# Shaping a small binder against FliN

The surface in question is an exposed β-strand on FliN, a flagellar motor switch protein from Hydrogenothermaceae, together with the short, greasy helix that follows it. A 74-residue minibinder starts out lying across both.

The target sequence: MENQSINVETYPEEENGEKSLNQKEVEKRFEHLDLELLSDVNLRVHVEVGKVEKLFYDILKLKEGDVIKLDKNIEDYIDIYVNGHHFAIGEMVVVNEKYAIRVVDLV

The starting binder: MVDFYENGKLVGAAEIDDDGEFIFNNNPFGSYVRTIEDDDRTYTKYTLFIGDIELQIVKPDDDDDRATLYVYLR

Here is the predicted structure of the unmutated complex.
């Protein structure tokens, strides 16, 4: 199954003061990355919101509109995986009425 | 239709759509099933998609009734 790989959108702090980055500033920010290598990589990002153990038959009966309580509280960090490997922890936030992830720390 | 059995009991069923994806019963979204081995245990993993949400159901083959449901955003 090849659904489109989705990069987790990182919402860094405020955008003030960063409206016009020149090429040198971009290169400095990413000098520890091989940008040429990254241009050819498809990254699959999975953000684990939570989990729960249930009876298998109860899971099979899930339908639209059901509510599933998970093991995480709203203040808990969430786990971010890239290509199946634990990459980071983050916070779920809402930006422009859409869910987004603030990266808190890298693994 | 492909039926999945554990210890002689029907534990799930899926259809194969024209794209070759498994459609779990009464699920209008794409899904698939695979077996995962981890050390001395084997697991059956079911994956379902609902919009931007991916559900993974991981059931140990040596447990008759219980599974873990993981919820991911894609």
């Amino acid at each position: 199954m090849e659904n489109q790989s989705i990069n987790v959108e990182t919402y860094p702090e405020e955008e003030n003061g960063e409206k016009s980055l020149n090429q040198k500033e971009v290169e400095k920010r990413f000098e520890h990355l091989d940008l040429e290598l990254l241009s050819d990589v498809n990254l699959r990002v999975h953000v684990e919101v939570g989990k729960v153990e249930k009876l298998f038959y109860d899971i099979l009966k899930l339908k639209e509109g059901d509510v599933i309580k998970l093991d995480k509280n709203i203040e808990d960090y969430i786990d971010i995986y890239v290509n199946g490997h634990h990459f980071a922890i983050g916070e779920m936030v809402v930006v422009n009425e859409k869910y987004a992830i603030r990266v808190v720390d890298l693994v | 239709m492909v039926d999945f059995y554990e210890n002689g009991k029907l534990v799930g069923a899926a259809e194969i759509d024209d794209d070759g994806e498994f459609i779990f019963n009464n699920n209008p979204f794409g899904s698939y099933v695979r077996t995962i081995e981890d050390d001395d245990r084997t697991y059956t993993k079911y994956t379902l998609f609902i919009g931007d949400i991916e559900l993974q159901i991981v059931k140990p083959d040596d447990d008759d009734d219980r599974a873990t449901l993981y919820v991911y955003l894609r």

Every structure and outcome here is computed, and none has been checked by experiment.

The binder's sixth strand, from Arg66 to Leu73, pairs with the target strand through backbone hydrogen bonds running from target Val47 to Lys54. Binder Tyr46, Ile57, Lys59 and Ala67 gather around Phe56 on the target helix. Each variant is compared with the working design, the best one so far.

## The pairing strand and its neighbours

Could Phe49Tyr/Thr68Ser give the binder a tighter hold on the target? No, the predicted hold is looser, and no reliable placement emerges. Binder Phe49, in the fourth strand, has no lasting target contact, while Thr68 rests against target Lys51. Serine lacks threonine's methyl group and favors strands less, which may matter, but so may the hydroxyl added at 49.

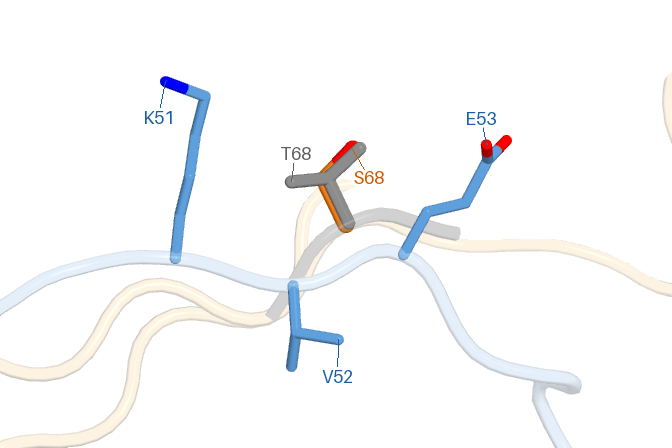
Thr68Ser beside target Lys51, Val52 and Glu53, with the old side chain gray, the new one orange and the target's residues blue. Throughout, dashed lines are the polar contacts of just the one model drawn; the text counts only contacts that most of the models share.

Is it correct to say that Phe22Leu/Ile53Phe/Asp65Glu outperforms the working design? Yes, it is predicted to bind better, and all three swaps are carried forward. The binder shifts, and position 53 in the fifth strand, previously without a steady partner, now sets its ring against target Tyr99. Leu22 in the second strand grazes target Phe56 and Leu60, while loop position 65 trades a backbone bond to Phe56 for a brush with Leu55. Binder Leu73 also moves from target Val49 and Met92 toward Tyr99. The aromatic pairing is a plausible source of the gain, though no swap is tested alone.

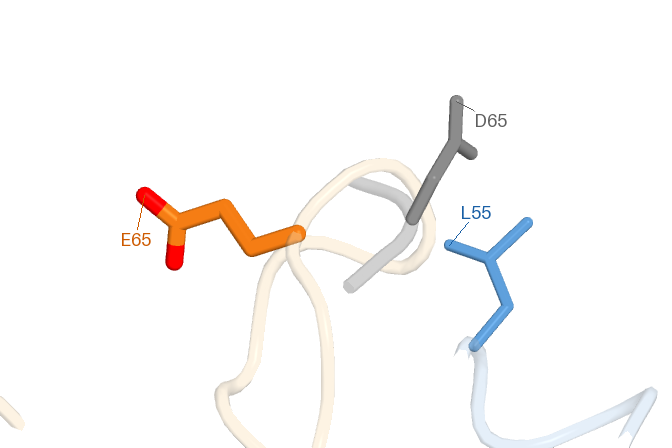
Asp65Glu beside target Leu55.

What does Asp52Gln/Leu69Asp/Leu73Trp do to binding? Predicted binding falls sharply, with no dependable model of the complex. Binder Leu69 lies against target Val52 and Ile68, and Leu73 sits among Val47, Tyr99 and Ile101. Aspartate would put a charge into the first hydrophobic patch, and tryptophan may crowd the second. Loop residue Asp52 only skims target Tyr99, so it seems a less likely cause.

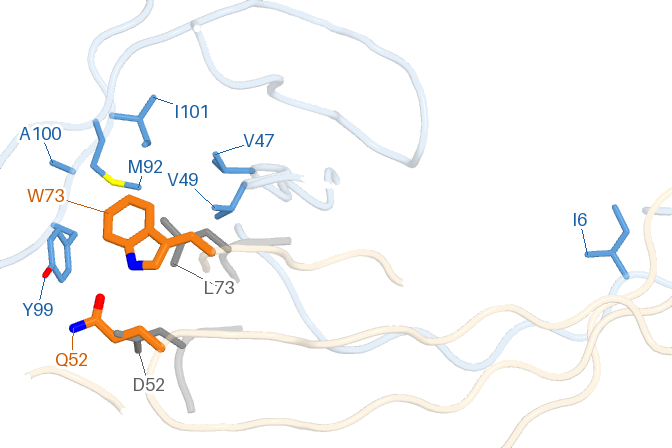
Leu73Trp and Asp52Gln near target Val47, Val49, Met92, Tyr99 and Ile101.

Consider Ala67Leu/Tyr72Ser/Arg74Val: does it raise, lower or preserve binding? It lowers predicted binding greatly, and the binder finds no convincing position. Binder Ala67 bonds to the backbone of target Lys54 and tucks against Phe56, where leucine may not fit. Serine at 72 could hardly replace a ring that covers target His46, Val47 and Glu48. The terminal Arg74 has no stable contact to lose.

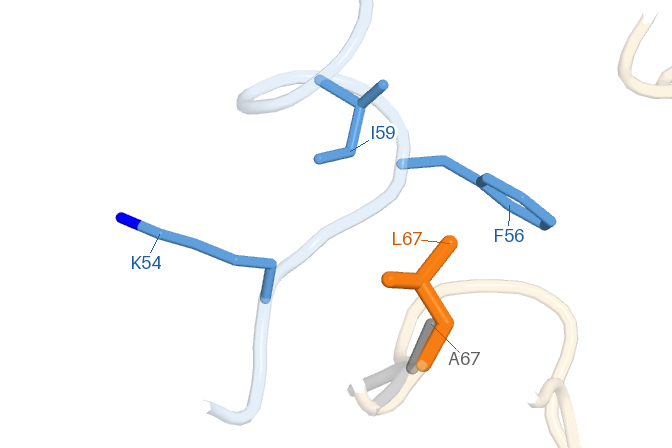
Ala67Leu beside target Lys54, Phe56 and Ile59.

## Around the target helix and the binder's loops

Could Ile57Tyr/Glu65Phe tighten the hold? No, the modelled hold is far looser, and the docking becomes uncertain. Binder Ile57, in the fifth strand, fits against target Phe56 and Ile59, and a longer, polar-tipped ring may disrupt that fit. Phenylalanine at 65 also puts a greasy group on a loop that only brushes target Leu55.

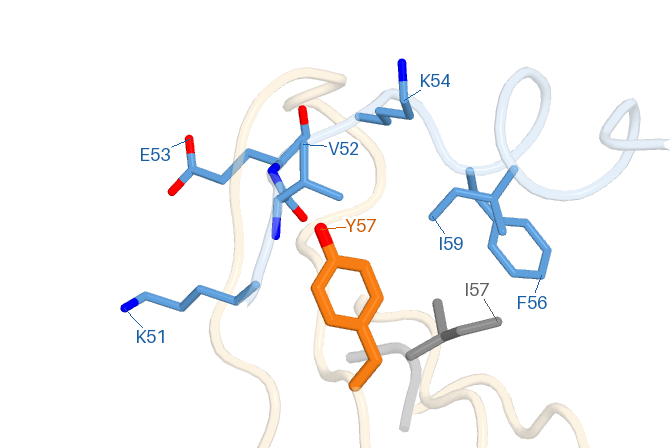
Ile57Tyr, laid onto the earlier design's pose, near target Val52, Lys54, Phe56 and Ile59.

Does Asp3Thr/Asp64Glu outperform the working design? No, predicted performance is on par, and the swaps are not kept. The pose moves and binder Thr3 gains a faint contact with target Leu62, while position 64 grazes Leu55 both before and after. These loop residues appear too peripheral to matter much.

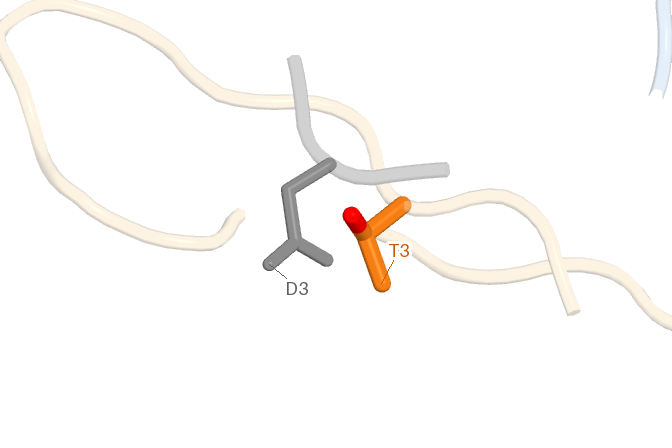
Asp3Thr, with no target residue close enough to be drawn.

How does binding respond to Asp52Ser/Glu54His/Leu73Gln? It is predicted to be much reduced, and no trustworthy complex forms. Binder Glu54, in the fifth strand, hydrogen-bonds to target His46, a link that histidine may not reproduce. Glutamine at 73 brings a polar amide to target Val47, Tyr99 and Ile101. Leu73 has now fared badly with both a bulkier and a more polar replacement, although Asp52 changes on both occasions too.

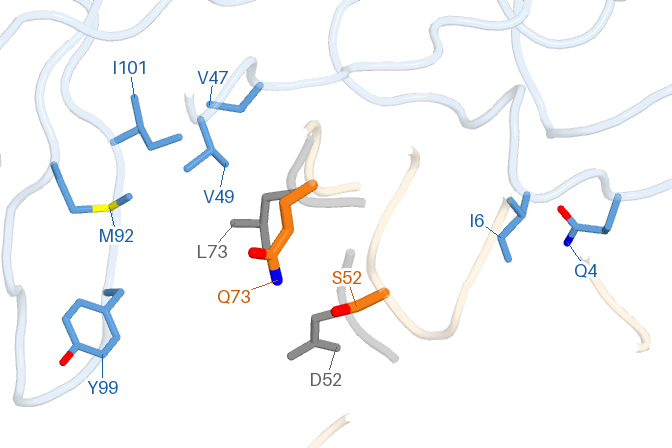
Leu73Gln and Asp52Ser near target Val47, Val49, Met92, Tyr99 and Ile101.

Take Tyr46Leu/Lys59Arg: is binding raised, lowered or preserved? The prediction is that it is lowered. Binder position 46, in the fourth strand, gives up its contact with target Phe56 and merely grazes Leu60, whereas Arg59 still leans on Phe56 as lysine does. In the shifted pose, binder Glu65 gains a backbone bond to Phe56 and Arg66 leaves target Lys54. Losing the ring-to-ring contact is the likeliest cost.

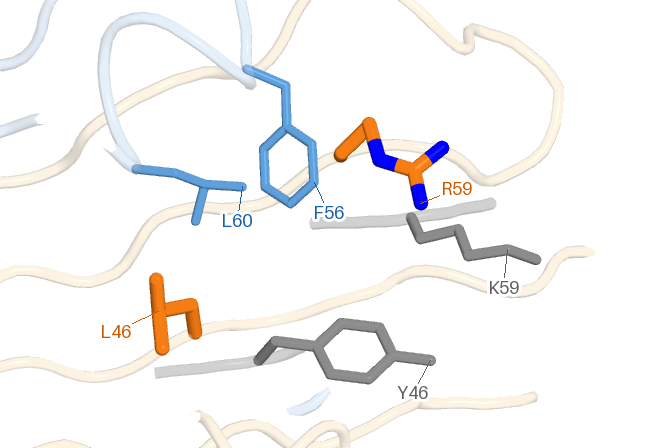
Lys59Arg and Tyr46Leu beside target Phe56 and Leu60, with the old binder laid onto the new pose.

Could Glu65Asp/Ala67Gln give a firmer grip? No, the expected grip is much weaker, with no well-defined binding position. Aspartate at binder position 65, near target Leu55, simply restores the starting residue, so suspicion falls on Gln67. Like leucine before it, glutamine probably needs more room than there is beside target Lys54 and Phe56.

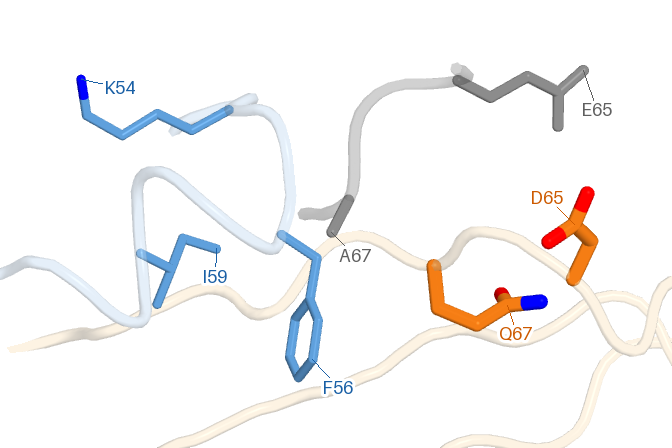
Ala67Gln and Glu65Asp, laid onto the earlier design's pose, near target Lys54, Phe56 and Ile59.

Is it fair to say that Val2Ala/Asp3Glu beats the working design? No, the two are predicted to bind about equally, and the working design stays. Neither original residue in the binder's opening loop holds the target steadily. After a shift in pose, Ala2 just reaches target Leu60 and Glu3 still has no regular partner, so little is gained or lost.

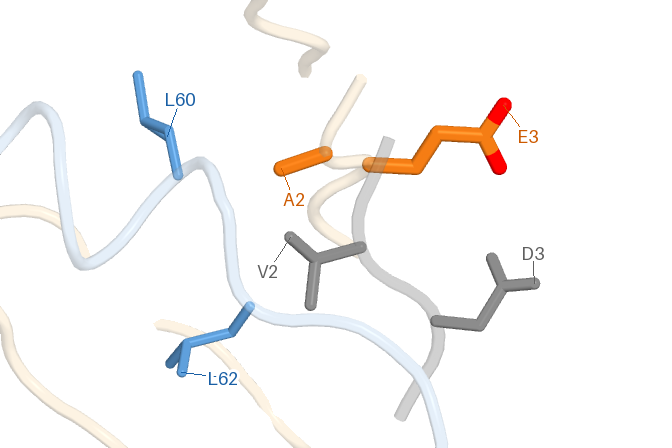
Val2Ala and Asp3Glu near target Leu60 and Leu62.

## The binder's second and sixth strands

What follows for binding from Glu21Asp/Phe24Leu? Predicted binding is greatly enhanced, and both swaps enter the working design. Neither of these second-strand positions has a steady target contact going in. Now Asp21 lies against target Lys69 and hydrogen-bonds to the backbone of Leu70, while Leu24 forms backbone bonds with target Gly65 and Asp66 and nestles against Ile68.

The binder repositions, so that its Leu22 pairs with the backbone of target Ile68 and its Ile16 reaches target Val49 and Tyr99, although Arg66 lets go of target Lys54. In effect, the binder now pairs with another target strand as well. The smaller side chains may let the backbones approach closely enough to bond.

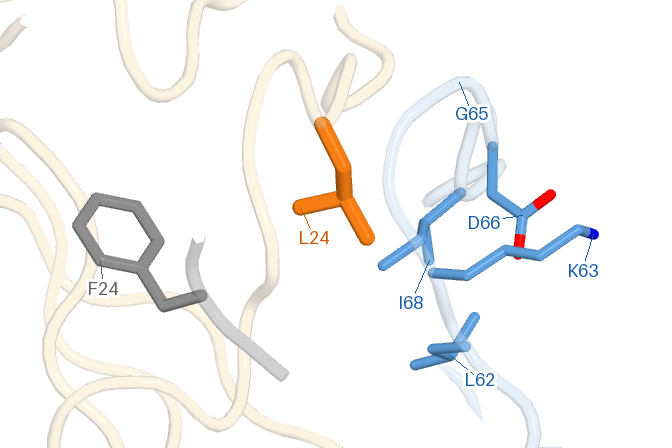
Phe24Leu near target Gly65, Asp66 and Ile68, with the old binder laid onto the new pose.

Consider Asp18Glu/Phe29Leu/Tyr72Asp: does binding rise, fall or hold? It falls steeply in the prediction. Binder loop residue Phe29 covers target Leu60 and Leu62, and leucine keeps neither contact. Asp72 retains target Val47 but loses His46 and brings a negative charge close to Glu48, which should repel it. Position 18 skims target Ile74 either way, and new contacts from binder Asn27 and Phe53 evidently do not compensate.

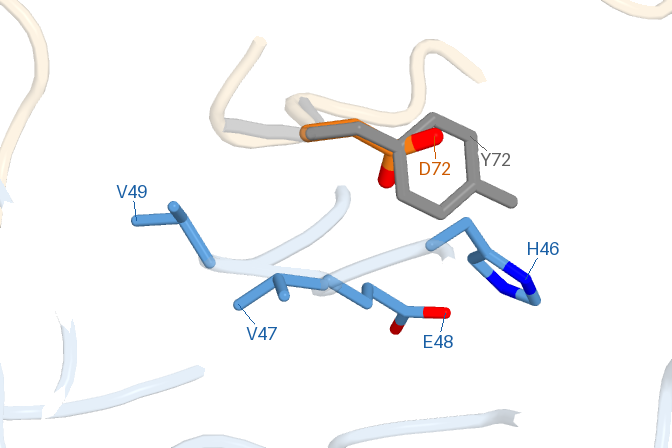
Tyr72Asp beside target His46, Val47, Glu48 and Val49.

Could Ala67Met/Val71Ile/Tyr72Ser strengthen the hold? No, the computed hold is far weaker, and the binder cannot be placed with confidence. Methionine is another large residue at 67, next to target Phe56, and serine again removes the ring at 72. Binder Val71 bonds to the backbone of target Val49 and Gly50 and touches Leu70. With those other swaps alongside, isoleucine's own effect cannot be read.

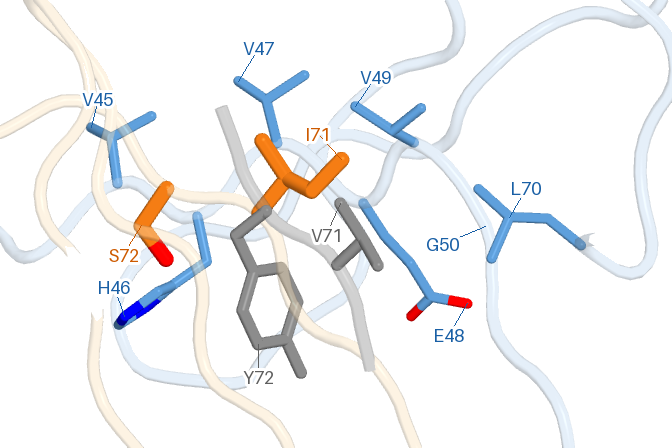
Val71Ile and Tyr72Ser, laid onto the earlier design's pose, near target His46 through Gly50 and Leu70.

Does Leu24Phe/Asn25Asp/Thr68Ser do better than the working design? No, it is predicted to do far worse. With phenylalanine back at binder position 24, the links to target Gly65, Asp66 and Ile68 vanish. The pose shifts, binder Ile16 loses target Val49 and Tyr99, and Asp21 slips off Lys69. Position 25 loses its light touch on target Glu64, and Ser68 leaves Lys51 to graze Val52 and Glu53. Asp21 alone thus seems unable to secure the added pairing.

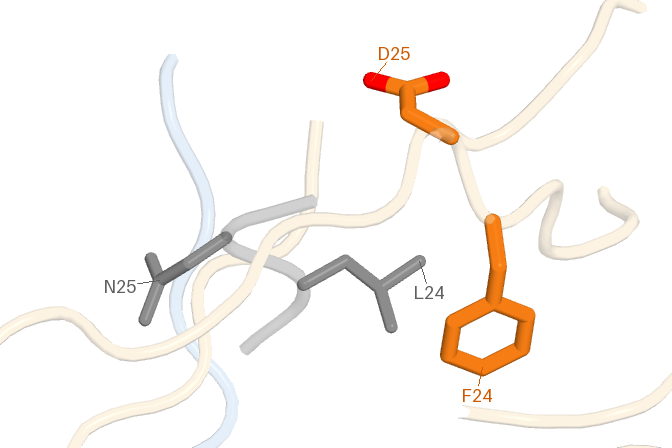
Leu24Phe and Asn25Asp, with the old binder laid onto the new pose and no target residue close enough to be drawn.

What is the binding consequence of Leu24Tyr/Asp64Phe? Modelled binding is much reduced. Binder Tyr24 also forfeits the bonds to target Gly65 and Asp66 and the contact with Ile68, only brushing Leu60 and Leu62. Nearby, binder Pro28 and Phe29 come away from target Leu62. Position 64 has no steady contact before or after, which strengthens the inference that an aromatic ring is too bulky at 24.

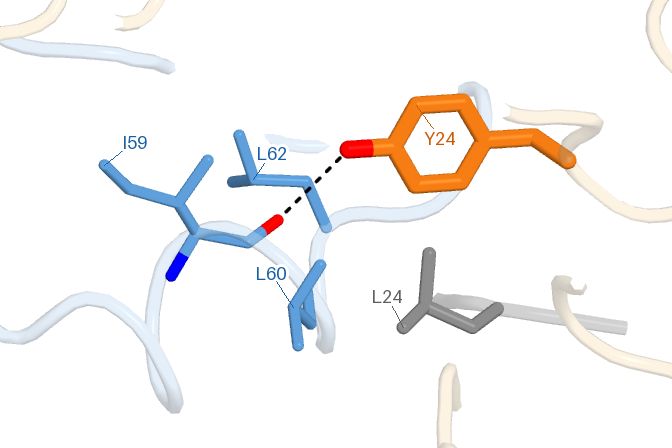
Leu24Tyr near target Ile59, Leu60 and Leu62, with the old binder laid onto the new pose.

Take Leu10Val/Thr68Arg/Tyr72Lys: does it raise, lower or preserve binding? It lowers predicted binding by a wide margin. Binder Arg68 exchanges threonine's contact with target Lys51 for a salt bridge to Glu53. Lys72 keeps target His46 and Val47 but loses Glu48, despite their opposite charges. Loop position 10 stays without a steady partner, and binder Pro28 releases target Leu62 and Lys63. The contacts do not fully explain so large a drop, but a new salt bridge evidently guarantees nothing.

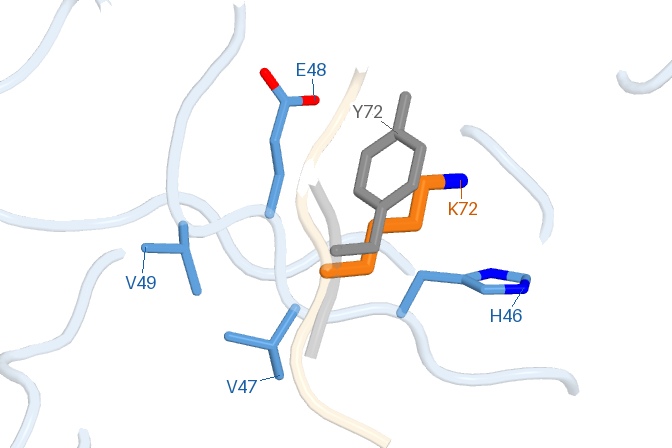
Tyr72Lys beside target His46, Val47, Glu48 and Val49, with the old binder laid onto the new pose.

## The whole interface

The best design overall carries Glu21Asp/Phe22Leu/Phe24Leu/Ile53Phe/Asp65Glu. It has a confidently modelled interface and is predicted to bind far better than the starting binder.

Its sequence: MVDFYENGKLVGAAEIDDDGDLILNNNPFGSYVRTIEDDDRTYTKYTLFIGDFELQIVKPDDDDERATLYVYLR

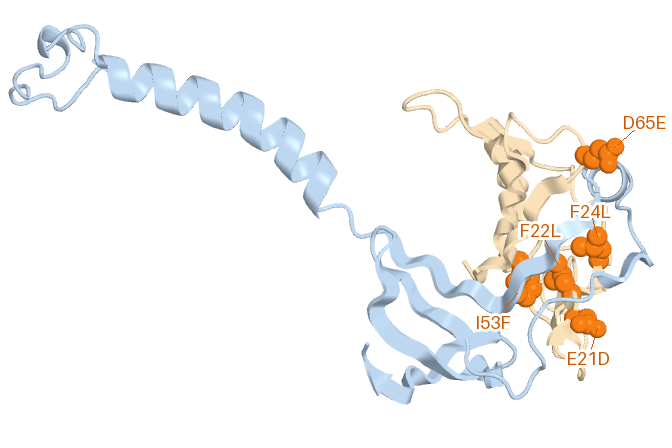
The whole final complex, with the target pale blue, the binder pale orange and the side chains that differ from the start as orange spheres.

The predictions favor a binder that pairs with two target strands, Val47 to Lys54 and Gly65 to Leu70. Because the swaps come in groups, the preference at any one position remains an inference.

Along the binder's sixth strand, they favor tiny Ala67 beside target Phe56, strand-friendly Thr68, hydrophobic Leu69, Val71 and Leu73, and an aromatic ring at 72 over target His46 to Glu48. Along its second strand, they favor short Asp21 by target Lys69 and Leu70, with leucines at 22 and 24 against Ile68. Binder Tyr46 and Ile57 cover target Phe56, Phe29 covers Leu60 and Leu62, and Phe53 meets Tyr99, so these positions suit aromatic or hydrophobic side chains.

The predictions weigh against bulk at binder position 67, rings at 24 or 57, charge at 69, a much larger or polar residue at 73, and loss of the rings at 29, 46 or 72. Modest swaps near the binder's amino terminus appear to matter little.